Swaps in an antibody Fv against a Pseudonocardia cupin protein

The target is the (S)-ureidoglycine aminohydrolase cupin domain-containing protein from Pseudonocardia.

Target sequence: MSQLLGNAFSAELDWKPKTPTLRTGARYLDSLTADTAVDVWGAEVGEYEGVTADEIFVVLEGKAEVTFHRTGETIVIGPGDIVRLFAGDTDTWRTIETIRKVSFYVPPVESGS

Starting Fv, numbered sequentially along each chain: VH: QVQLVQSGAEVKKPGSSVKVSCKASGGTSKIKSVSWVRQAPGQGLEWMGWIFFSDSYANYAQKFQGRVIITADESSNTAYMELNSLKSEDTAVYYCAKNSYLPSEPRPGDGGITLDIWGQGTMVTVSS VL: DIVLTQTPLSLPVSLGDQASISCRSSQSLVDEYDFNFLHWYLQKPGQSPKLLIYKASNRFSGVPDRFSGSGSGTDFTLKISRVEAEDLGVYFCSQSFLKFPRTFGAGTKLELK

Backbone model:
């Protein structure tokens, strides 16, 4: 078994409709526990609203605006940006240039953390 | 371990309002959010909306927009659902339920929020 | 809104029978990771609903292995391999595929002949 999981820039994504007008894609790479994983993800140009996970991601390609509904904050993301998401939050993704990112799913935040 | 305890049954007249409480207690983990779900007598389940405790950010099903107000008090670990302009068809048991983000192998998924802990329910009867 | 259609609405059984309940979704519930956001609940008479199966096939903690879920996309099935008295009640499917609203099937009442 190789410890090389893959290449985040070249990984072939499994694209599926997220809405009638745009697709998102994913390639699962690995997980160490039930609460952790690494994948590569992409989103076509367009807009959708979703529910987030406990996640840290790094943008490799593309450009998007992400609005976090709880705070009203909108961020603009592009290559090299690192973003933390929290499970159960909601956001609006507006992809301007097709996004490719690597995602690290992390354990939930416990009470008292 | 965590329990959701709701306020008692209410009898209301058409056109009035009801406010049902849902207090989370027990356990070592904080509840992040709850959903409100109702069930008319002999009928199925209808999701009304949900709220985060930390900042009282709420979302509603379109059917209830403008009539329902969901609030939370983080210090008392209590959520509230207020339904206004009551009609006879609002007669139902109203449940609060803990939103839970349950991971699936081989990886944690997003959008996998389920309702893993339910309150005992609050009967609201609307009659003249 | 995503409509979930359960069949049958009433399922008379004898104890020890196998039972099978169907849930059909008005749109696909599978995401780019091949997870299906379809869940099953049991409501016993006079009680609150309880979670049985999440994401189509995962048994919730404490659920006996006689319960199993299957299906993908739009068609899902809950099976009980040997019905016991404590299994009687109303079974609901539910979806959490998009942000809102969460929706439920109309229910299937499992009852003695």
């Amino acid at each position: 078994m190789s410890q090389l999981l893959g290449n985040a820039f070249s990984a072939e994504l499994d694209w599926k409709p997220k809405t009638p007008t745009l697709r998102t894609g994913a390639r699962y790479l690995d997980s160490l526990t039930a609460d952790t994983a690494v994948d590569v993800w992409g989103a076509e140009v367009g807009e959708y609203e979703g529910v987030t996970a406990d996640e840290i991601f790094v943008v490799l390609e593309g450009k998007a605006e992400v609005t976090f509904h709880r705070t009203g904050e909108t961020i603009v993301i592009g290559p090299g940006d690192i973003v933390r998401l929290f499970a159960g939050d909601t956001d609006t993704w507006r992809t301007i240039e097709t996004i490719r990112k690597v995602s690290f799913y992390v354990p939930p935040v416990e009470s008292g953390s | 371990q965590v329990q959701l305890v709701q306020s008692g049954a209410e009898v209301k007249k058409p056109g009035s309002s009801v406010k049902v409480s849902c207090k989370a207690s027990g356990g070592t983990s904080k509840i992040k959010s709850v959903s409100w779900v109702r069930q008319a007598p002999g009928q199925g389940l209808e999701w009304m909306g949900w709220i985060f405790f930390s900042d009282s950010y709420a979302n509603y099903a379109q059917k209830f927009q403008g009539r329902v107000i969901i609030t939370a008090d983080e210090s008392s670990n209590t959520a509230y659902m207020e339904l206004n302009s009551l009609k006879s068809e609002d007669t139902a048991v109203y449940y609060c339920a803990k939103n839970s983000y349950l991971p699936s192998e081989p990886r944690p998924g997003d959008g996998g929020i389920t309702l893993d802990i339910w309150g005992q329910g609050t009967m609201v009867t609307v009659s003249s | 809104d995503i409509v979930l259609t359960q069949t049958p609405l009433s399922l008379p059984v004898s104890l020890g029978d196998q039972a099978s309940i169907s849930c059909r979704s008005s749109q696909s519930l599978v995401d780019e990771y091949d997870f299906n956001f379809l869940h099953w609940y049991l409501q016993k008479p006079g009680q609150s609903p309880k979670l049985l199966i999440y994401k189509a096939s995962n048994r919730f903690s404490g659920v006996p292995d006689r319960f199993s879920g299957s299906g993908s996309g739009t068609d899902f099935t809950l099976k009980i391999s040997r019905v016991e008295a404590e299994d009687l009640g109303v079974y609901f499917c539910s979806q959490s595929f998009l942000k809102f609203p969460r929706t439920f099937g109309a229910g299937t009442k499992l009852e003695l002949k």

All structures and outcomes here are predicted by a model, and none comes from an experiment.

Trial 1 makes the swap heavy Y101M in CDR-H3 and ranks worse than the baseline, at this point the starting design. The tyrosine rests against target A53 and A87, whereas methionine meets target P108 instead. Heavy K32 also loses its hydrogen bond to the target A87 backbone, suggesting that the flexible replacement holds this patch less well.

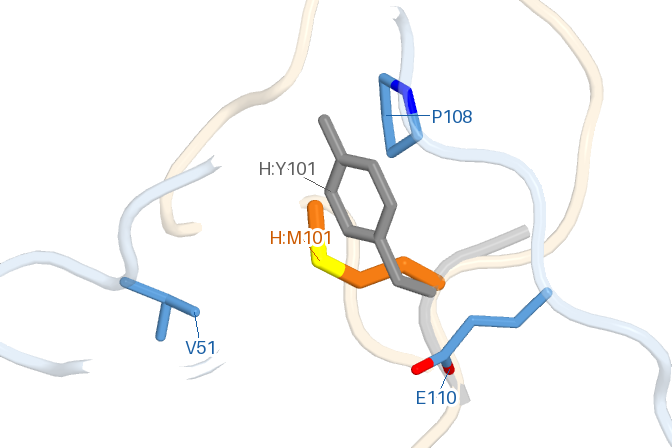
Heavy Y101M, with the old binder overlaid on the new pose, the old side chain gray, the new one orange and target V51, P108 and E110 blue. Throughout, dashed lines are the polar contacts of just the one model drawn; the discussion ignores those that don't recur across predictions.

Trial 2, heavy R107D in CDR-H3, is predicted to be harmful. Arginine lies along target Y28, A37 and Y105 and forms a salt bridge with target D39. Aspartate finds no lasting partner, and neighboring heavy P108 leaves target A34 and D35. A short acid probably suits this partly hydrophobic, partly acidic surface poorly.

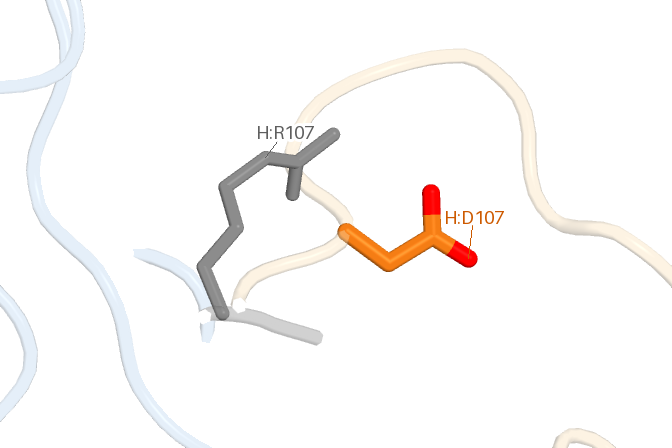
Heavy R107D, with the old binder overlaid on the new pose and no target residue near enough to draw.

In trial 3, heavy Y101S ranks far worse. Serine gives up the contacts with target A53 and A87 and makes no steady ones of its own. Heavy I113 leaves target V51 and heavy R107 loses its salt bridge, although light L98 gains a backbone hydrogen bond with target V51. Serine may be too small and polar here.

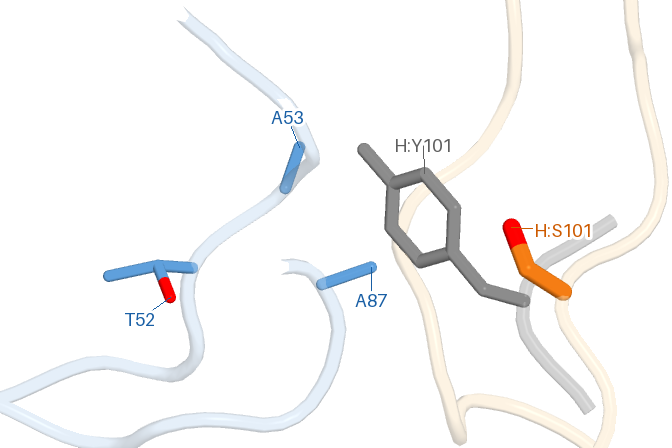
Heavy Y101S with target T52, A53 and A87.

Trial 4, light E32Y in CDR-L1, underperforms severely in silico. Glutamate pairs with target K18, hydrogen-bonds to target T24 and W41, and fits against the target strand from T24 to A26. Tyrosine cannot supply that charge, a plausible cause, but the variant's placement is too uncertain to describe its contacts.

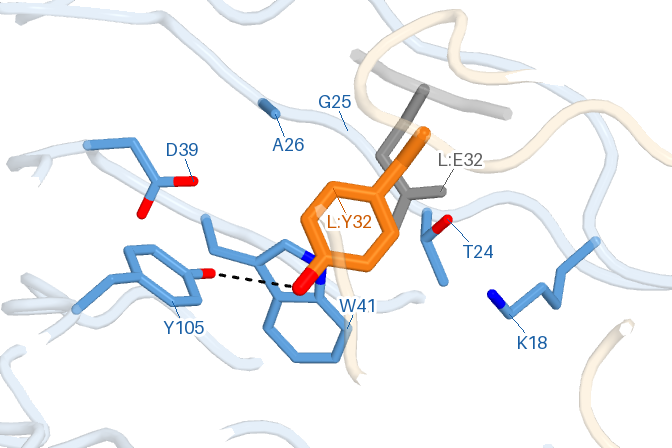
Light E32Y with target K18, T24, A26 and W41.

Trial 5, heavy D55S in CDR-H2, ranks better and becomes the baseline. Aspartate's salt bridge with target R70 gives way to hydrogen bonds from serine to the backbone of target H69 and R70. Heavy S54 also bonds to the target R70 backbone, so a small hydroxyl seems to let the loops fit closely. The gain comes despite heavy R107 losing its salt bridge with target D39.

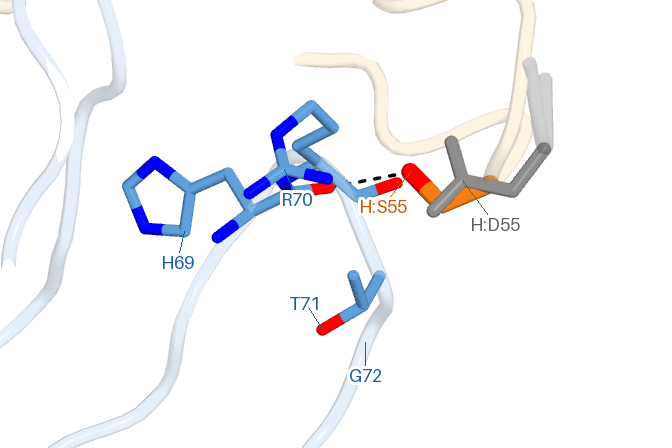
Heavy D55S with target H69, R70 and T71, the old binder overlaid on the new pose.

Trial 6 combines heavy S56G/light K99L and outperforms the baseline in silico, so both swaps carry forward. Heavy position 56, in CDR-H2, has no stable target contact before or after. In CDR-L3, lysine touches target V51 and T90, while leucine touches E49 and T90. Heavy R107 gains a hydrogen bond to target Y28. Either glycine's backbone freedom or leucine's nonpolar surface could be responsible.

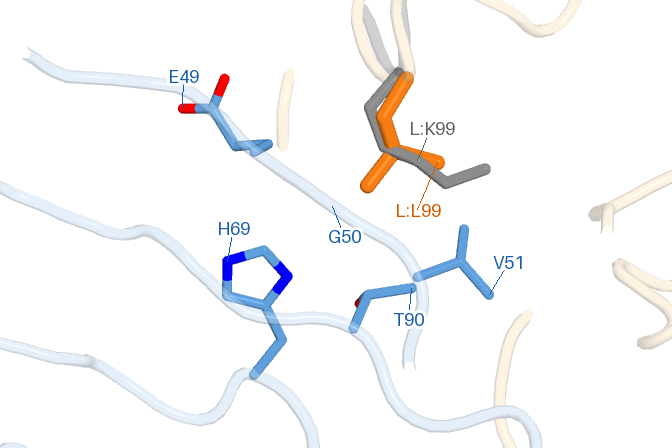
Light K99L with target E49, V51 and T90.

Trial 7, heavy G109F in CDR-H3, ranks about level and is not kept. The ring settles against target Y28, A37 and Y105, a surface glycine only grazes. Heavy R107 and P108 lose their hydrogen bonds to target Y28, which may cancel the added packing.

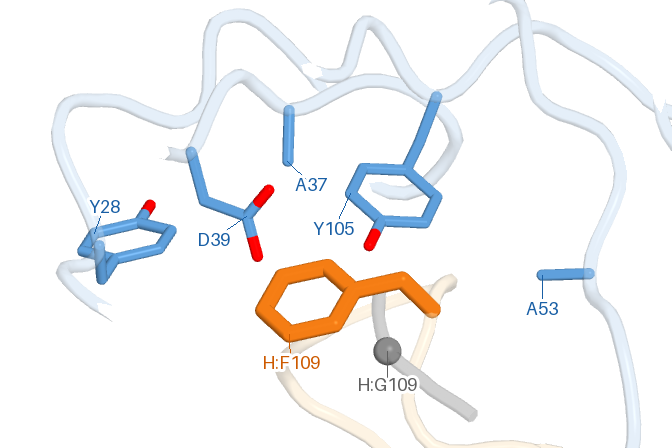
Heavy G109F with target Y28, A37 and Y105.

Light L99I, in trial 8, is predicted to be harmless but no improvement, and leucine stays. Isoleucine retains target E49 and T90 and adds G50 and V51, while heavy R107 loses its hydrogen bond to target Y28. The site appears to accept either aliphatic shape.

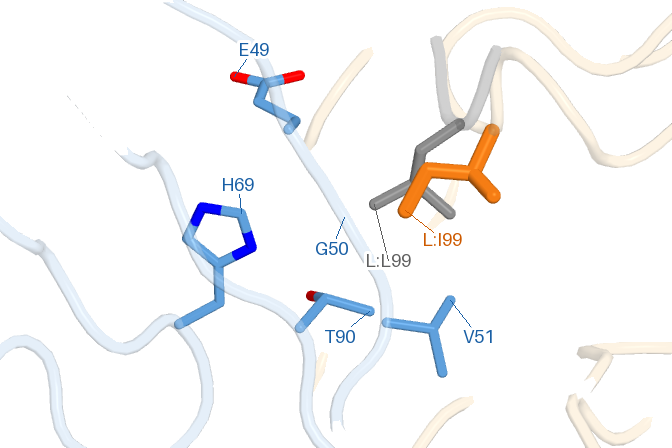
Light L99I with target E49, G50, V51 and T90.

Trial 9, heavy R107S/light Y33D, is expected to hurt. Serine only skims target Y28 and S31, where arginine sits firmly. In CDR-L1, tyrosine covers target A26, Y28 and W41 and hydrogen-bonds to target D39 and Y105; aspartate keeps only Y28 and brings a like charge near D39. Light E32 also loses its salt bridge. Repulsion is a reasonable suspect, but neither swap is tested alone.

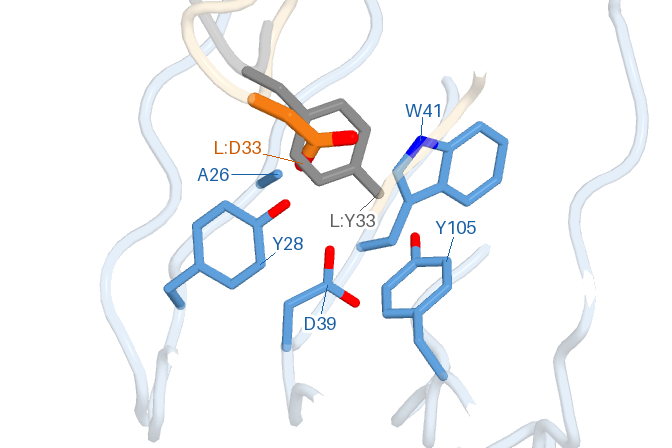
Light Y33D with target A26, Y28, D39, W41 and Y105.

With heavy R107I, trial 10 leaves the ranking essentially unchanged, and the baseline stands. Isoleucine trades arginine's contacts with target Y28 and S31 for D35 and A37. A positive charge therefore looks dispensable here if the side chain still finds a surface to lean on.

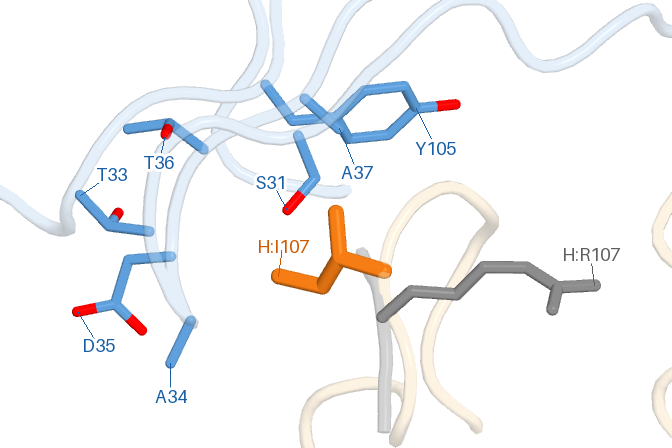
Heavy R107I with target S31, D35 and A37.

Trial 11, light E32R, ranks worse. Arginine stays against target A26 and W41, and gains a salt bridge to target D39 and a hydrogen bond to Y105. These apparently fail to replace glutamate's polar bonds to target K18, T24 and W41. The light D31 backbone also loses its hydrogen bond to target K16.

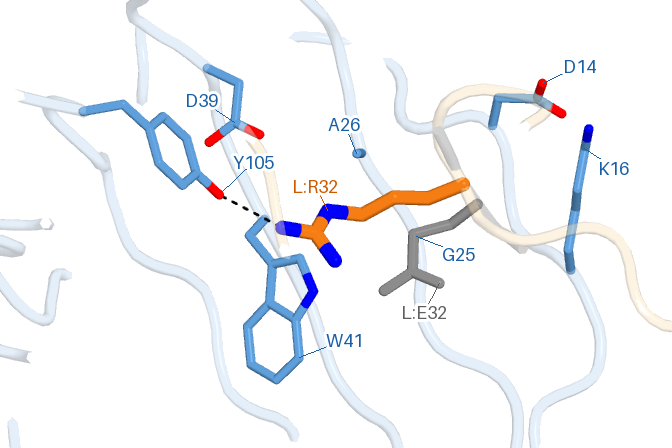
Light E32R with target K16, A26, D39, W41 and Y105.

Trial 12 pairs heavy G109V/light E32R and ranks far worse. Valine rests on target Y105, which glycine hardly reaches, while arginine retains only glutamate's packing against target A26 and W41. Heavy R107 and P108 lose their hydrogen bonds to target Y28. Comparison with trial 11 suggests that valine adds harm alongside this arginine, though its effect alone is unknown.

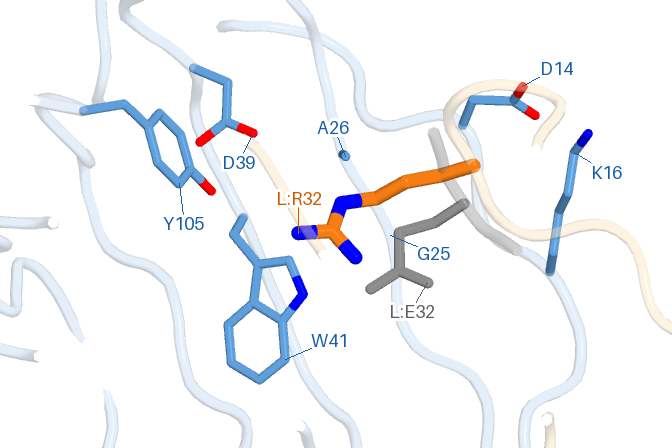
Light E32R with target A26, D39, W41 and Y105.

Trial 13, heavy F52L in CDR-H2, is predicted to be helpful and joins the baseline. Phenylalanine spans target H69, R70 and T90, while leucine meets only H69. Heavy K32 loses its hydrogen bond to target A87 but also ends its close approach to the like-charged target R70. Relief of that repulsion may contribute, since leucine's own contacts do not explain the gain.

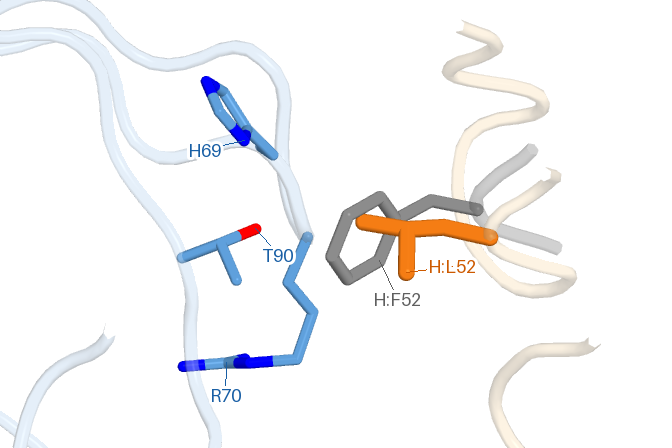
Heavy F52L with target H69, R70 and T90.

In trial 14, heavy S55G/Y57R underperforms by a wide margin in silico. Glycine drops serine's hydrogen bond to the target H69 backbone, and arginine leaves tyrosine's place against H69 for a salt bridge with target E47. Heavy W50 and light F100 come away from target T90 and E49, respectively. The new charge pair seems a poor trade, though the blame cannot be divided between the swaps.

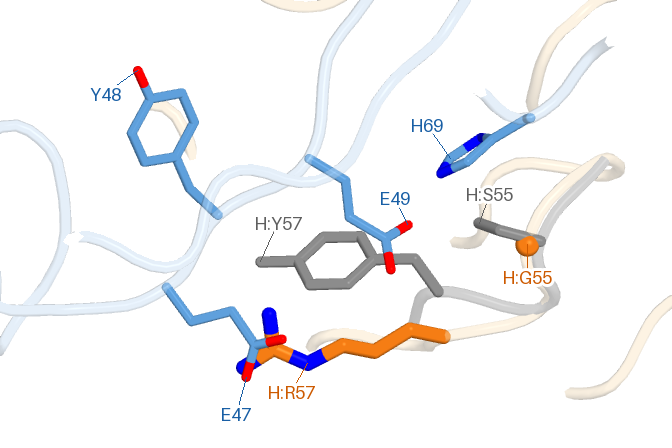
Heavy S55G/Y57R with target E47, E49 and H69, the old binder overlaid on the new pose.

Trial 15, heavy D110R in CDR-H3, is expected neither to help nor to hurt, and is set aside. It removes an acid from beside target E55, but arginine merely brushes target Y105. Heavy P108 loses its hold on target Y28 and Y105, possibly offsetting the electrostatic relief.

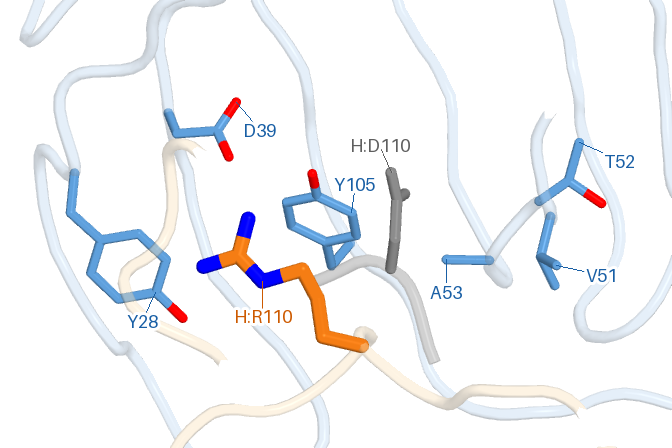
Heavy D110R with target Y28, D39 and Y105.

Heavy P106N in CDR-H3 ranks about the same in trial 16, so proline remains. Both residues make only glancing contact with target A34 and T33, consistent with a tolerant position at the rim.

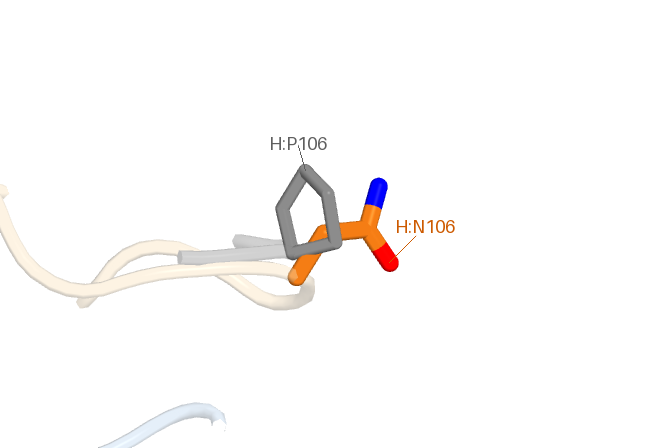
Heavy P106N, with no target residue near enough to draw.

Trial 17, heavy S54E/Y101V, is predicted to be neutral and is not adopted. Glutamate replaces serine's hydrogen bond to the target R70 backbone with a salt bridge to that residue. Valine keeps target G88 but loses tyrosine's reach to V51 and A87. A gain may balance a loss, or both swaps may simply be tolerated.

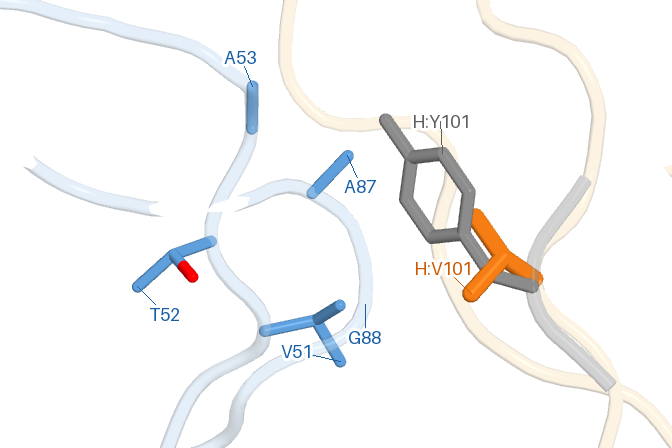
Heavy Y101V with target V51, A87 and G88.

The best design is the baseline from trial 13, which carries heavy F52L/D55S/S56G and light K99L. It ranks far better than the start, and its interface is predicted with confidence.

Final sequence: VH: QVQLVQSGAEVKKPGSSVKVSCKASGGTSKIKSVSWVRQAPGQGLEWMGWILFSSGYANYAQKFQGRVIITADESSNTAYMELNSLKSEDTAVYYCAKNSYLPSEPRPGDGGITLDIWGQGTMVTVSS VL: DIVLTQTPLSLPVSLGDQASISCRSSQSLVDEYDFNFLHWYLQKPGQSPKLLIYKASNRFSGVPDRFSGSGSGTDFTLKISRVEAEDLGVYFCSQSFLLFPRTFGAGTKLELK

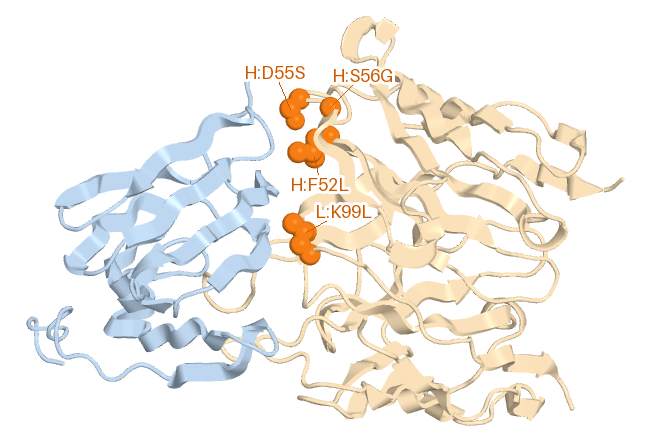
The whole final complex, with the target pale blue, the binder pale orange and side chains that differ from the start as orange spheres.

Against this target, the predictions favor a CDR-L1 with glutamate at light 32, matched to target K18, T24 and W41; tyrosine and arginine both do worse there. The best design also keeps light Y33 bonded to target D39 and Y105, and light D34 paired with target K16. At the target H69 and R70 loop, the predictions favor leucine over phenylalanine at heavy 52 and a small hydrogen-bonding serine at heavy 55, with heavy Y57 retained alongside. Leucine or isoleucine suits light 99, against target E49 and T90, though this is seen only together with heavy G56.

In CDR-H3, tyrosine is the best-supported choice at heavy 101, covering target V51, A87 and G88. Methionine and serine are disfavored, and valine is tested only with heavy E54. Heavy 107 accepts arginine or isoleucine, beside a heavy P108 that lies across target A34 to A37. The predictions argue against aspartate at heavy 107 and, from paired swaps only, against aspartate at light 33 or giving up heavy S55 and Y57 together. They show no reward for extra bulk or a new salt bridge that costs existing hydrogen bonds.